# A nanobody against rubredoxin, swap by swap

Let's begin with a serine. It sat in a loop of our target, next to a cysteine, with its backbone hydrogen-bonded to a nanobody's CDR3. The target was rubredoxin from Alcaligenaceae.

The target sequence: MQAVALNFPRAASCSANPPAQRSPAAQEAGDEADREFNVWACVLCSFVYDEAEGLPSEGIAPGTRWEDVPEEWCCPDCSAKKSDFEMVKI

The starting nanobody: QVQLVESGGGLVQAGGSLRLSCAASGSIRKIERNGWYRQAPGKQRELVAVIDSNGDTEYADSVEGRSTISSDNAKNTVYLQLSSLKPEDTAVYYCNALARDRSRGGRLGLYWGQGTQVTVSS

The two are predicted to dock like this:
Amino acid sequence: MQAVALNFPRAASCSANPPAQRSPAAQEAGDEADREFNVWACVLCSFVYDEAEGLPSEGIAPGTRWEDVPEEWCCPDCSAKKSDFEMVKI
Amino acid sequence: QVQLVESGGGLVQAGGSLRLSCAASGSIRKIERNGWYRQAPGKQRELVAVIDSNGDTEYADSVEGRSTISSDNAKNTVYLQLSSLKPEDTAVYYCNALARDRSRGGRLGLYWGQGTQVTVSS
Repeated sequence: MQAVALNFPRAASCSANPPAQRSPAAQEAGDEADREFNVWACVLCSFVYDEAEGLPSEGIAPGTRWEDVPEEWCCPDCSAKKSDFEMVKI
Repeated sequence: QVQLVESGGGLVQAGGSLRLSCAASGSIRKIERNGWYRQAPGKQRELVAVIDSNGDTEYADSVEGRSTISSDNAKNTVYLQLSSLKPEDTAVYYCNALARDRSRGGRLGLYWGQGTQVTVSS
């Protein structure tokens, strides 16, 4: 007999939020900003969110700007909140 | 896993020069950008210089004209040459790399070294 106590999944402690959502309809205003895509680094680990690449494995499409990443999203590697990310200066 | 190690720090007299090195090793597919930063006691860490994979550089105003960042791609090493050093340049100097990491499927990561102390005496 095998009694395996499954650990909770990596549902990071990002306040029991739903999975990341896509931004289907808000494309028009974003295109006018025209800034280059930025890279956002977690200050707690090595993870980087690259706006040009998005995070498709979590349903965040390439080209999704940091502002459009859900506020409940957290670092998949260390569970840091968005407030623990800094833009990487070029 | 990517590892960065700074070296070349030490004690130098004001007006002197120092070359810092940052050697990257491990599962590197490509380094997209390197940066040098410094942190003096009681201050926030500040940018010193950056170089990208095209060789384009940018410097903080406080060191412009007194510093040169360069890279040796064959050695995965970036250098920071500091000259005309002043006591206010005293700090721990850190390098970082924005790099594609083979062990993470080529995903971009930001990696930091542990720092090297530079002390400029009057």

None of these binders was made or tested; structures and outcomes alike were computed. Numbering ran sequentially along each chain.

That serine was the target's Ser46, and its partner was the binder's Leu110. Nearby, binder leucines lay against the target's Val39, Ala41 and Val48, while binder arginines paired with its Glu53 and Asp77. Each mutant was built on the best binder so far, which I'll call the parent.

## Glycine in place of Arg33

This CDR1 mutant looked like a better binder in the prediction, and became the parent. The arginine had grazed the target's Val88 and Ile90; glycine only brushed Ile90, and the binder's Leu98 left target Val39. Perhaps a bulky, charged side chain had been a burden beside those hydrophobic residues.

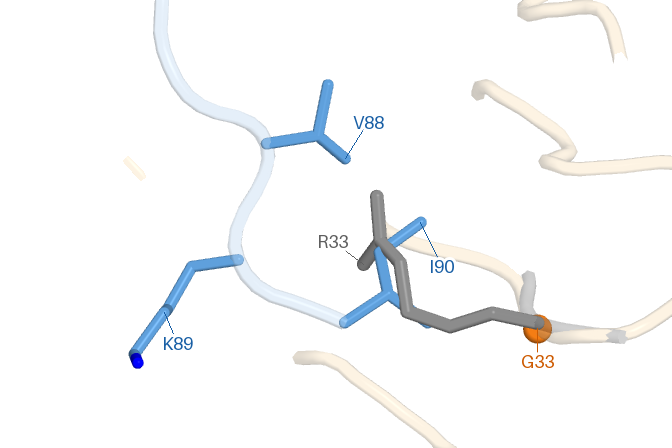
Glycine (orange) in place of Arg33 (gray), with the target's Val88, Lys89 and Ile90 in blue. Dashes in these pictures mark polar contacts in a single prediction; the text counts only contacts that most of the models share.

## Asparagine in place of Arg104, tryptophan in place of Leu108

The model suggested that these CDR3 swaps left affinity far lower than before. Arg104 had formed a salt bridge with target Asp77, and Leu108 had rested on target Val48 and Asp50. The mutant could not be placed reliably, and neither swap could be blamed alone.

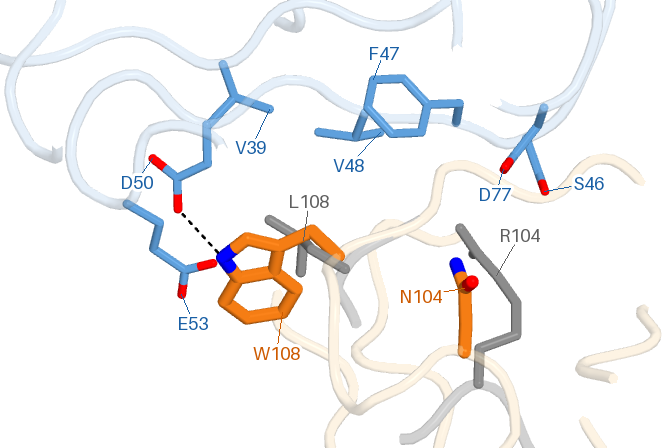
Asparagine in place of Arg104 and tryptophan in place of Leu108, with target residues including Val48, Asp50 and Asp77.

## Serine in place of Arg29

The model said this CDR1 swap strengthened the interface, so it was kept. Neither residue made lasting contact with the target, and the binder's Leu98 slipped off target Val48. The contacts did not explain the gain.

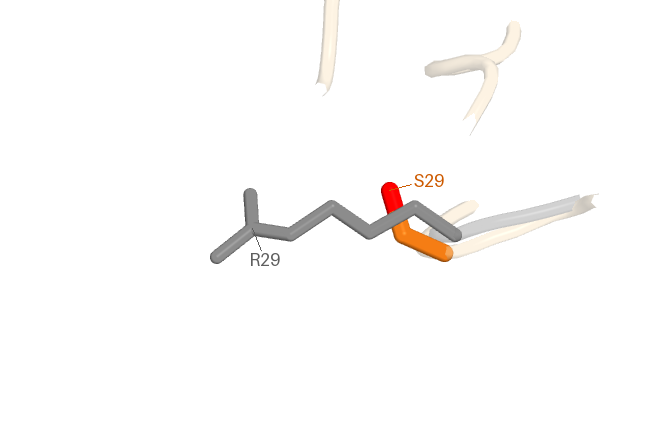
Serine in place of Arg29, with no target residue near enough to draw.

## Asparagine in place of Arg107

The predicted binding verdict on this CDR3 swap: worsened. Arginine had leaned on the target's Phe47 and paired with its Asp77. Short, neutral asparagine did neither, and the return of binder Leu98 to target Val48 apparently could not compensate.

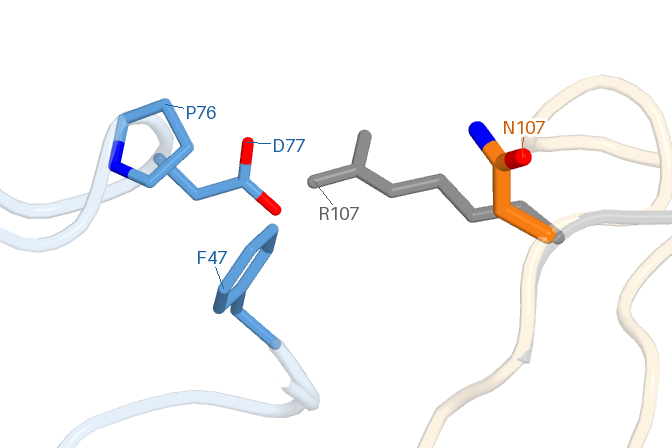
Asparagine in place of Arg107, with target Phe47, Pro76 and Asp77.

## Valine in place of Gly33

As modelled, this mutant looked like a far worse binder than the parent. Valine pressed against target Ile90, which glycine had only skimmed. With glycine also preferred to arginine, the position seemed to need either free space or a flexible backbone.

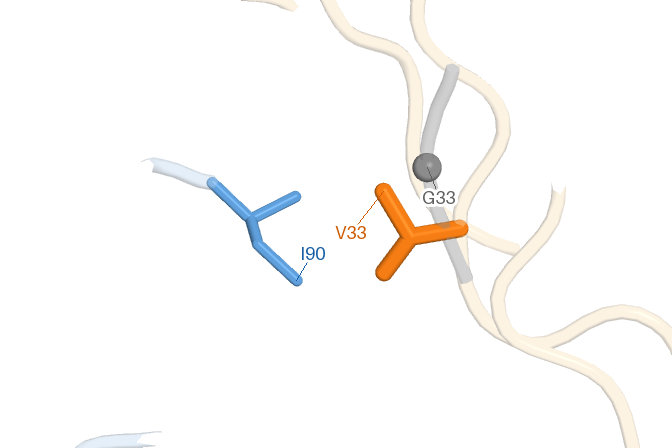
Valine in place of Gly33, with target Ile90.

## Phenylalanine in place of Val50

The model suggested that this CDR2 swap left affinity much lower. Valine already sat against target Ile90, and the ring reached Lys89 too. Binder Leu98 picked up target Val39 and Ile90, while binder Arg107 lost target Phe47. The added bulk may have shifted the whole fit.

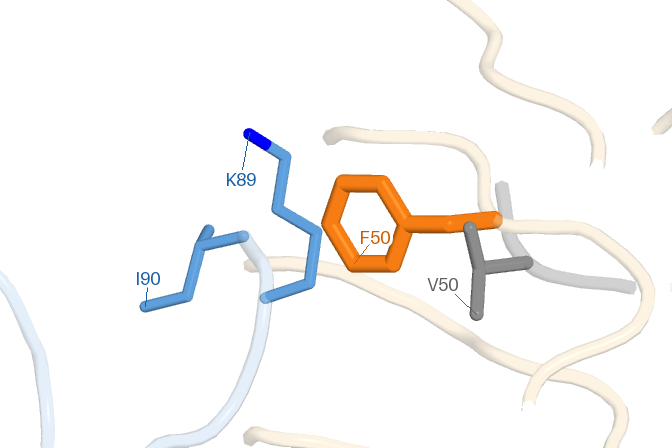
Phenylalanine in place of Val50, with target Lys89 and Ile90.

## Threonine in place of Leu110

The model said this CDR3 swap greatly weakened the interface. Yet threonine kept the contact with target Ala41 and the backbone bond to Ser46, and even added Val48. A shorter, partly polar side chain probably suited this hydrophobic patch less well.

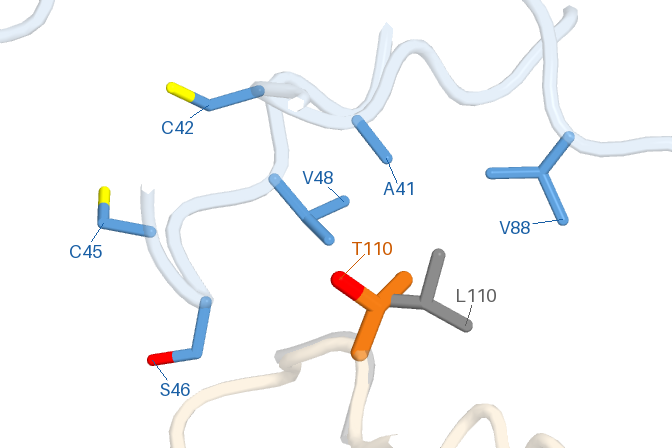
Threonine in place of Leu110, with target residues including Ala41, Ser46 and Val48.

## Tyrosine in place of Ile51

The computed verdict on this CDR2 swap was that binding worsened. Isoleucine had glanced off target Ile90, whereas tyrosine held no consistent contact. So faint a loss explained little.

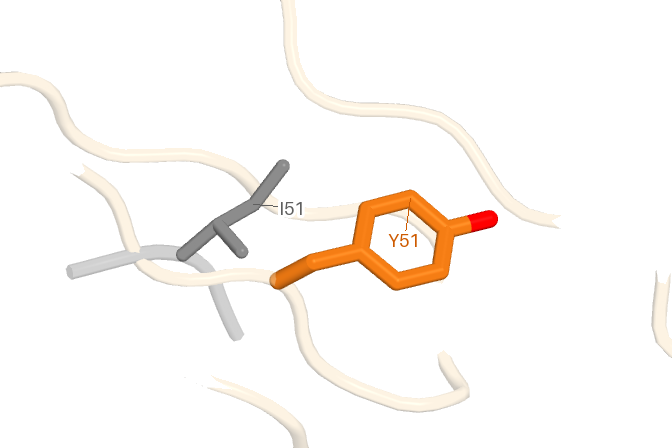
Tyrosine in place of Ile51, with no target residue close enough to show.

## Glutamate in place of Tyr111

This CDR3 mutant looked like neither a better nor a worse binder in the prediction, and the parent stayed. Tyrosine had lain against target Ser46, and glutamate hydrogen-bonded to it instead, apparently an even trade.

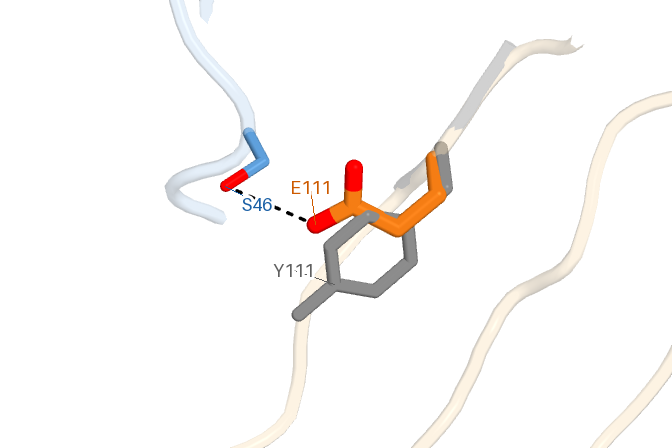
Glutamate in place of Tyr111, with target Ser46.

## Histidine in place of Gly109

The model suggested that this CDR3 swap left affinity about where it was, so it was not kept. Glycine had hardly reached the target's Ser46 and Val48. Histidine settled against Ser46 and hydrogen-bonded to it, backbone included, and binder Leu98 regained target Val39 and Val48. But binder Arg107 let go of target Phe47 and Asp77, which may have cancelled the gains.

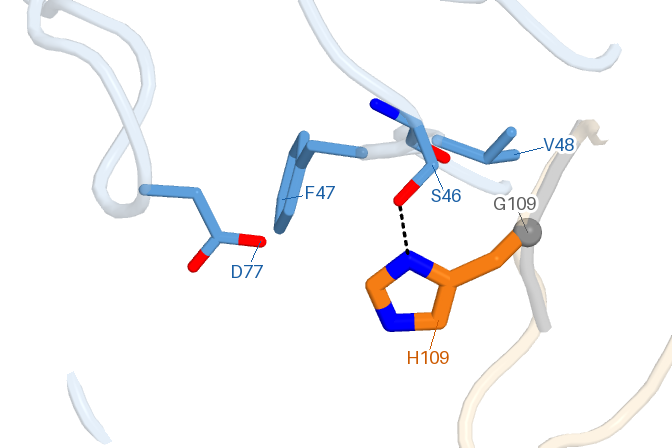
Histidine in place of Gly109, with target Ser46, Phe47, Val48 and Asp77.

## Leucine in place of Arg104, asparagine in place of Gly106

The model said these CDR3 swaps strengthened the interface, and both were carried forward. Arg104's salt bridge to target Asp77 vanished, as did binder Arg107's contact with target Phe47. Like the old glycine, neither new residue steadily touched the target. The contacts left the gain unexplained, and neither swap could claim it alone.

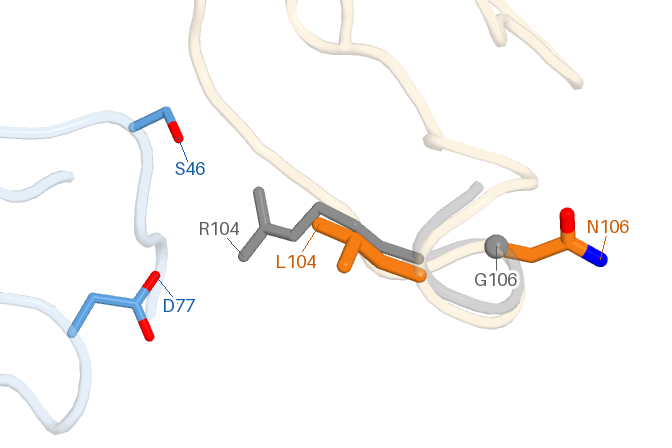
Leucine in place of Arg104 and asparagine in place of Gly106, with target Ser46 and Asp77.

## Phenylalanine in place of Gly35

The predicted binding verdict on this CDR1 swap: sharply worsened. Glycine had just brushed target Ile90. The ring lay against both Val88 and Ile90, and the binder's Val50 lost its own hold on Ile90, which suggested crowding.

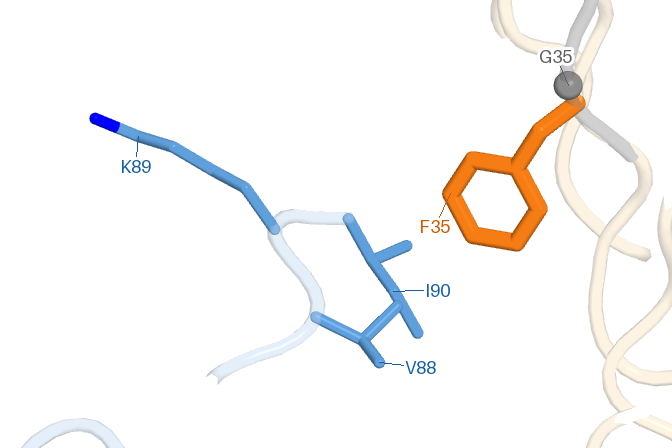
Phenylalanine in place of Gly35, with target Val88, Lys89 and Ile90.

## Valine in place of Leu110

In the model, this mutant looked like a much poorer binder than the parent. Like threonine, valine kept target Ala41 and the backbone bond to Ser46, and added Val48. Since valine is nonpolar, the shared problem was more likely short reach or branching next to the backbone.

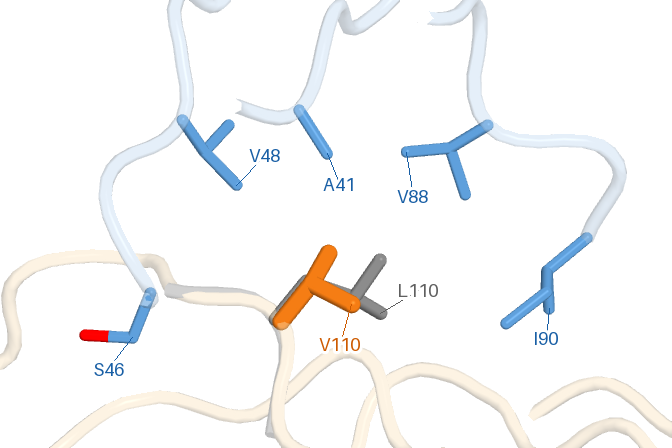
Valine in place of Leu110, with target residues including Ala41, Ser46 and Val48.

## Tyrosine in place of Leu108, proline in place of Tyr111

The model suggested that this pair left affinity far lower. Leu108 had covered the target's Val39, Val48 and Asp50, and Tyr111 its Ser46; the mutant found no dependable binding position. The ring may have been too large, or proline may have distorted the loop, but the swaps were not tried separately.

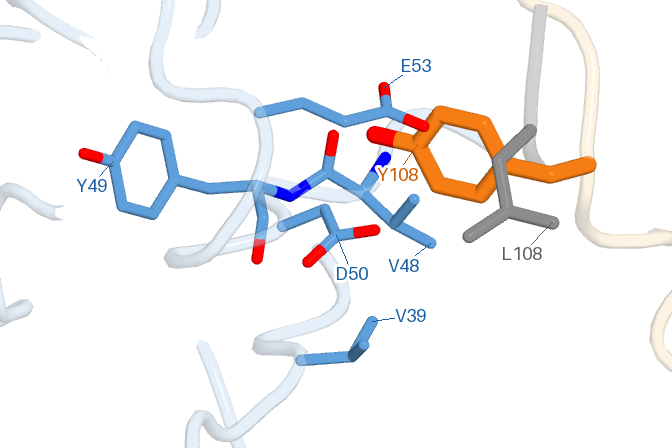
Tyrosine in place of Leu108, laid onto the parent's pose, with target residues including Val39, Val48 and Asp50.

## Methionine in place of Ile51

The model said this swap left the interface about as strong, and the parent stood. Both side chains only grazed target Ile90. Flexible methionine perhaps fitted where tyrosine's rigid ring had not.

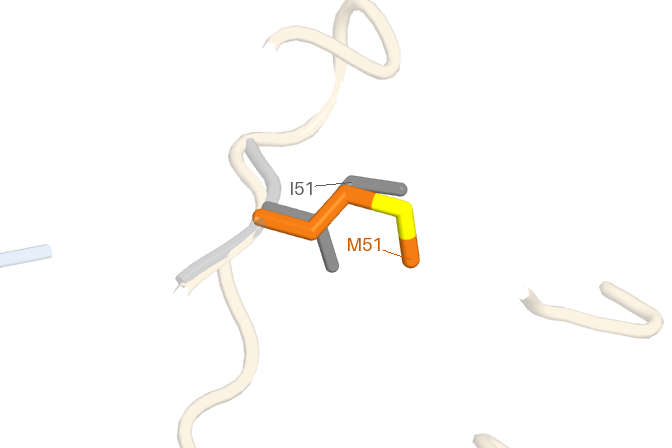
Methionine in place of Ile51, with no target residue within drawing range.

## Methionine in place of Gly109

The computed binding verdict on this swap: worsened. Methionine rested on target Ser46, where glycine had lightly touched Ser46 and Val48. It brought bulk without histidine's hydrogen bonds, possibly the reason only histidine was tolerated.

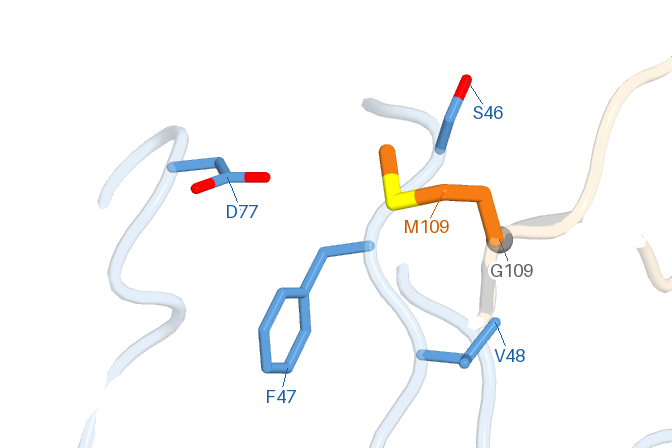
Methionine in place of Gly109, with target Ser46, Phe47, Val48 and Asp77.

## The design with Ser29, Gly33, Leu104 and Asn106

The best design carried serine in place of Arg29, glycine in place of Arg33, leucine in place of Arg104 and asparagine in place of Gly106. It was predicted to bind far better than the starting nanobody, through a confidently modelled interface.

Its sequence: QVQLVESGGGLVQAGGSLRLSCAASGSISKIEGNGWYRQAPGKQRELVAVIDSNGDTEYADSVEGRSTISSDNAKNTVYLQLSSLKPEDTAVYYCNALARDRSLGNRLGLYWGQGTQVTVSS

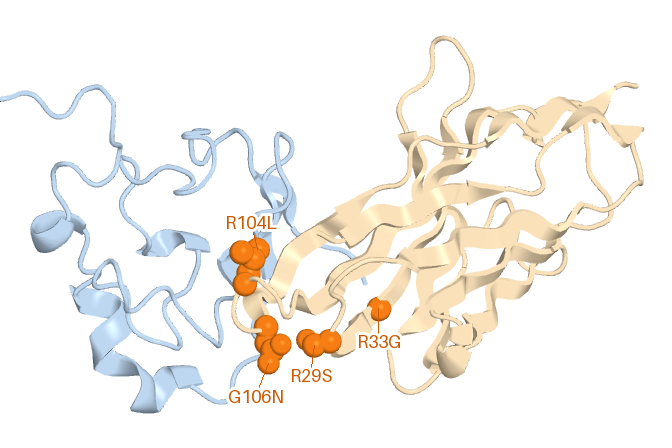
The whole final complex, target pale blue and binder pale orange, with side chains changed from the start as orange spheres.

So what did this target want? The predictions favored a hydrophobic centre in CDR3: Leu108 across the target's Val39, Val48 and Asp50, and Leu110 on its Ala41, with a backbone bond to Ser46. Around these, binder Arg100 and Arg107 paired with target Glu53 and Asp77, respectively, though Arg100 was never varied. Binder position 111 could meet Ser46 with either tyrosine or glutamate.

Near the target's Ile90, the predictions favored small binder residues: glycine at 33 and 35, and valine at 50. Arginines at 29, 33 and 104 were dispensable. The predictions argued against aromatic rings at 35, 50 and 51, short branched side chains at 110, methionine at 109 and, less certainly, rings at 108. Touching more of this target was often no route to better predicted binding.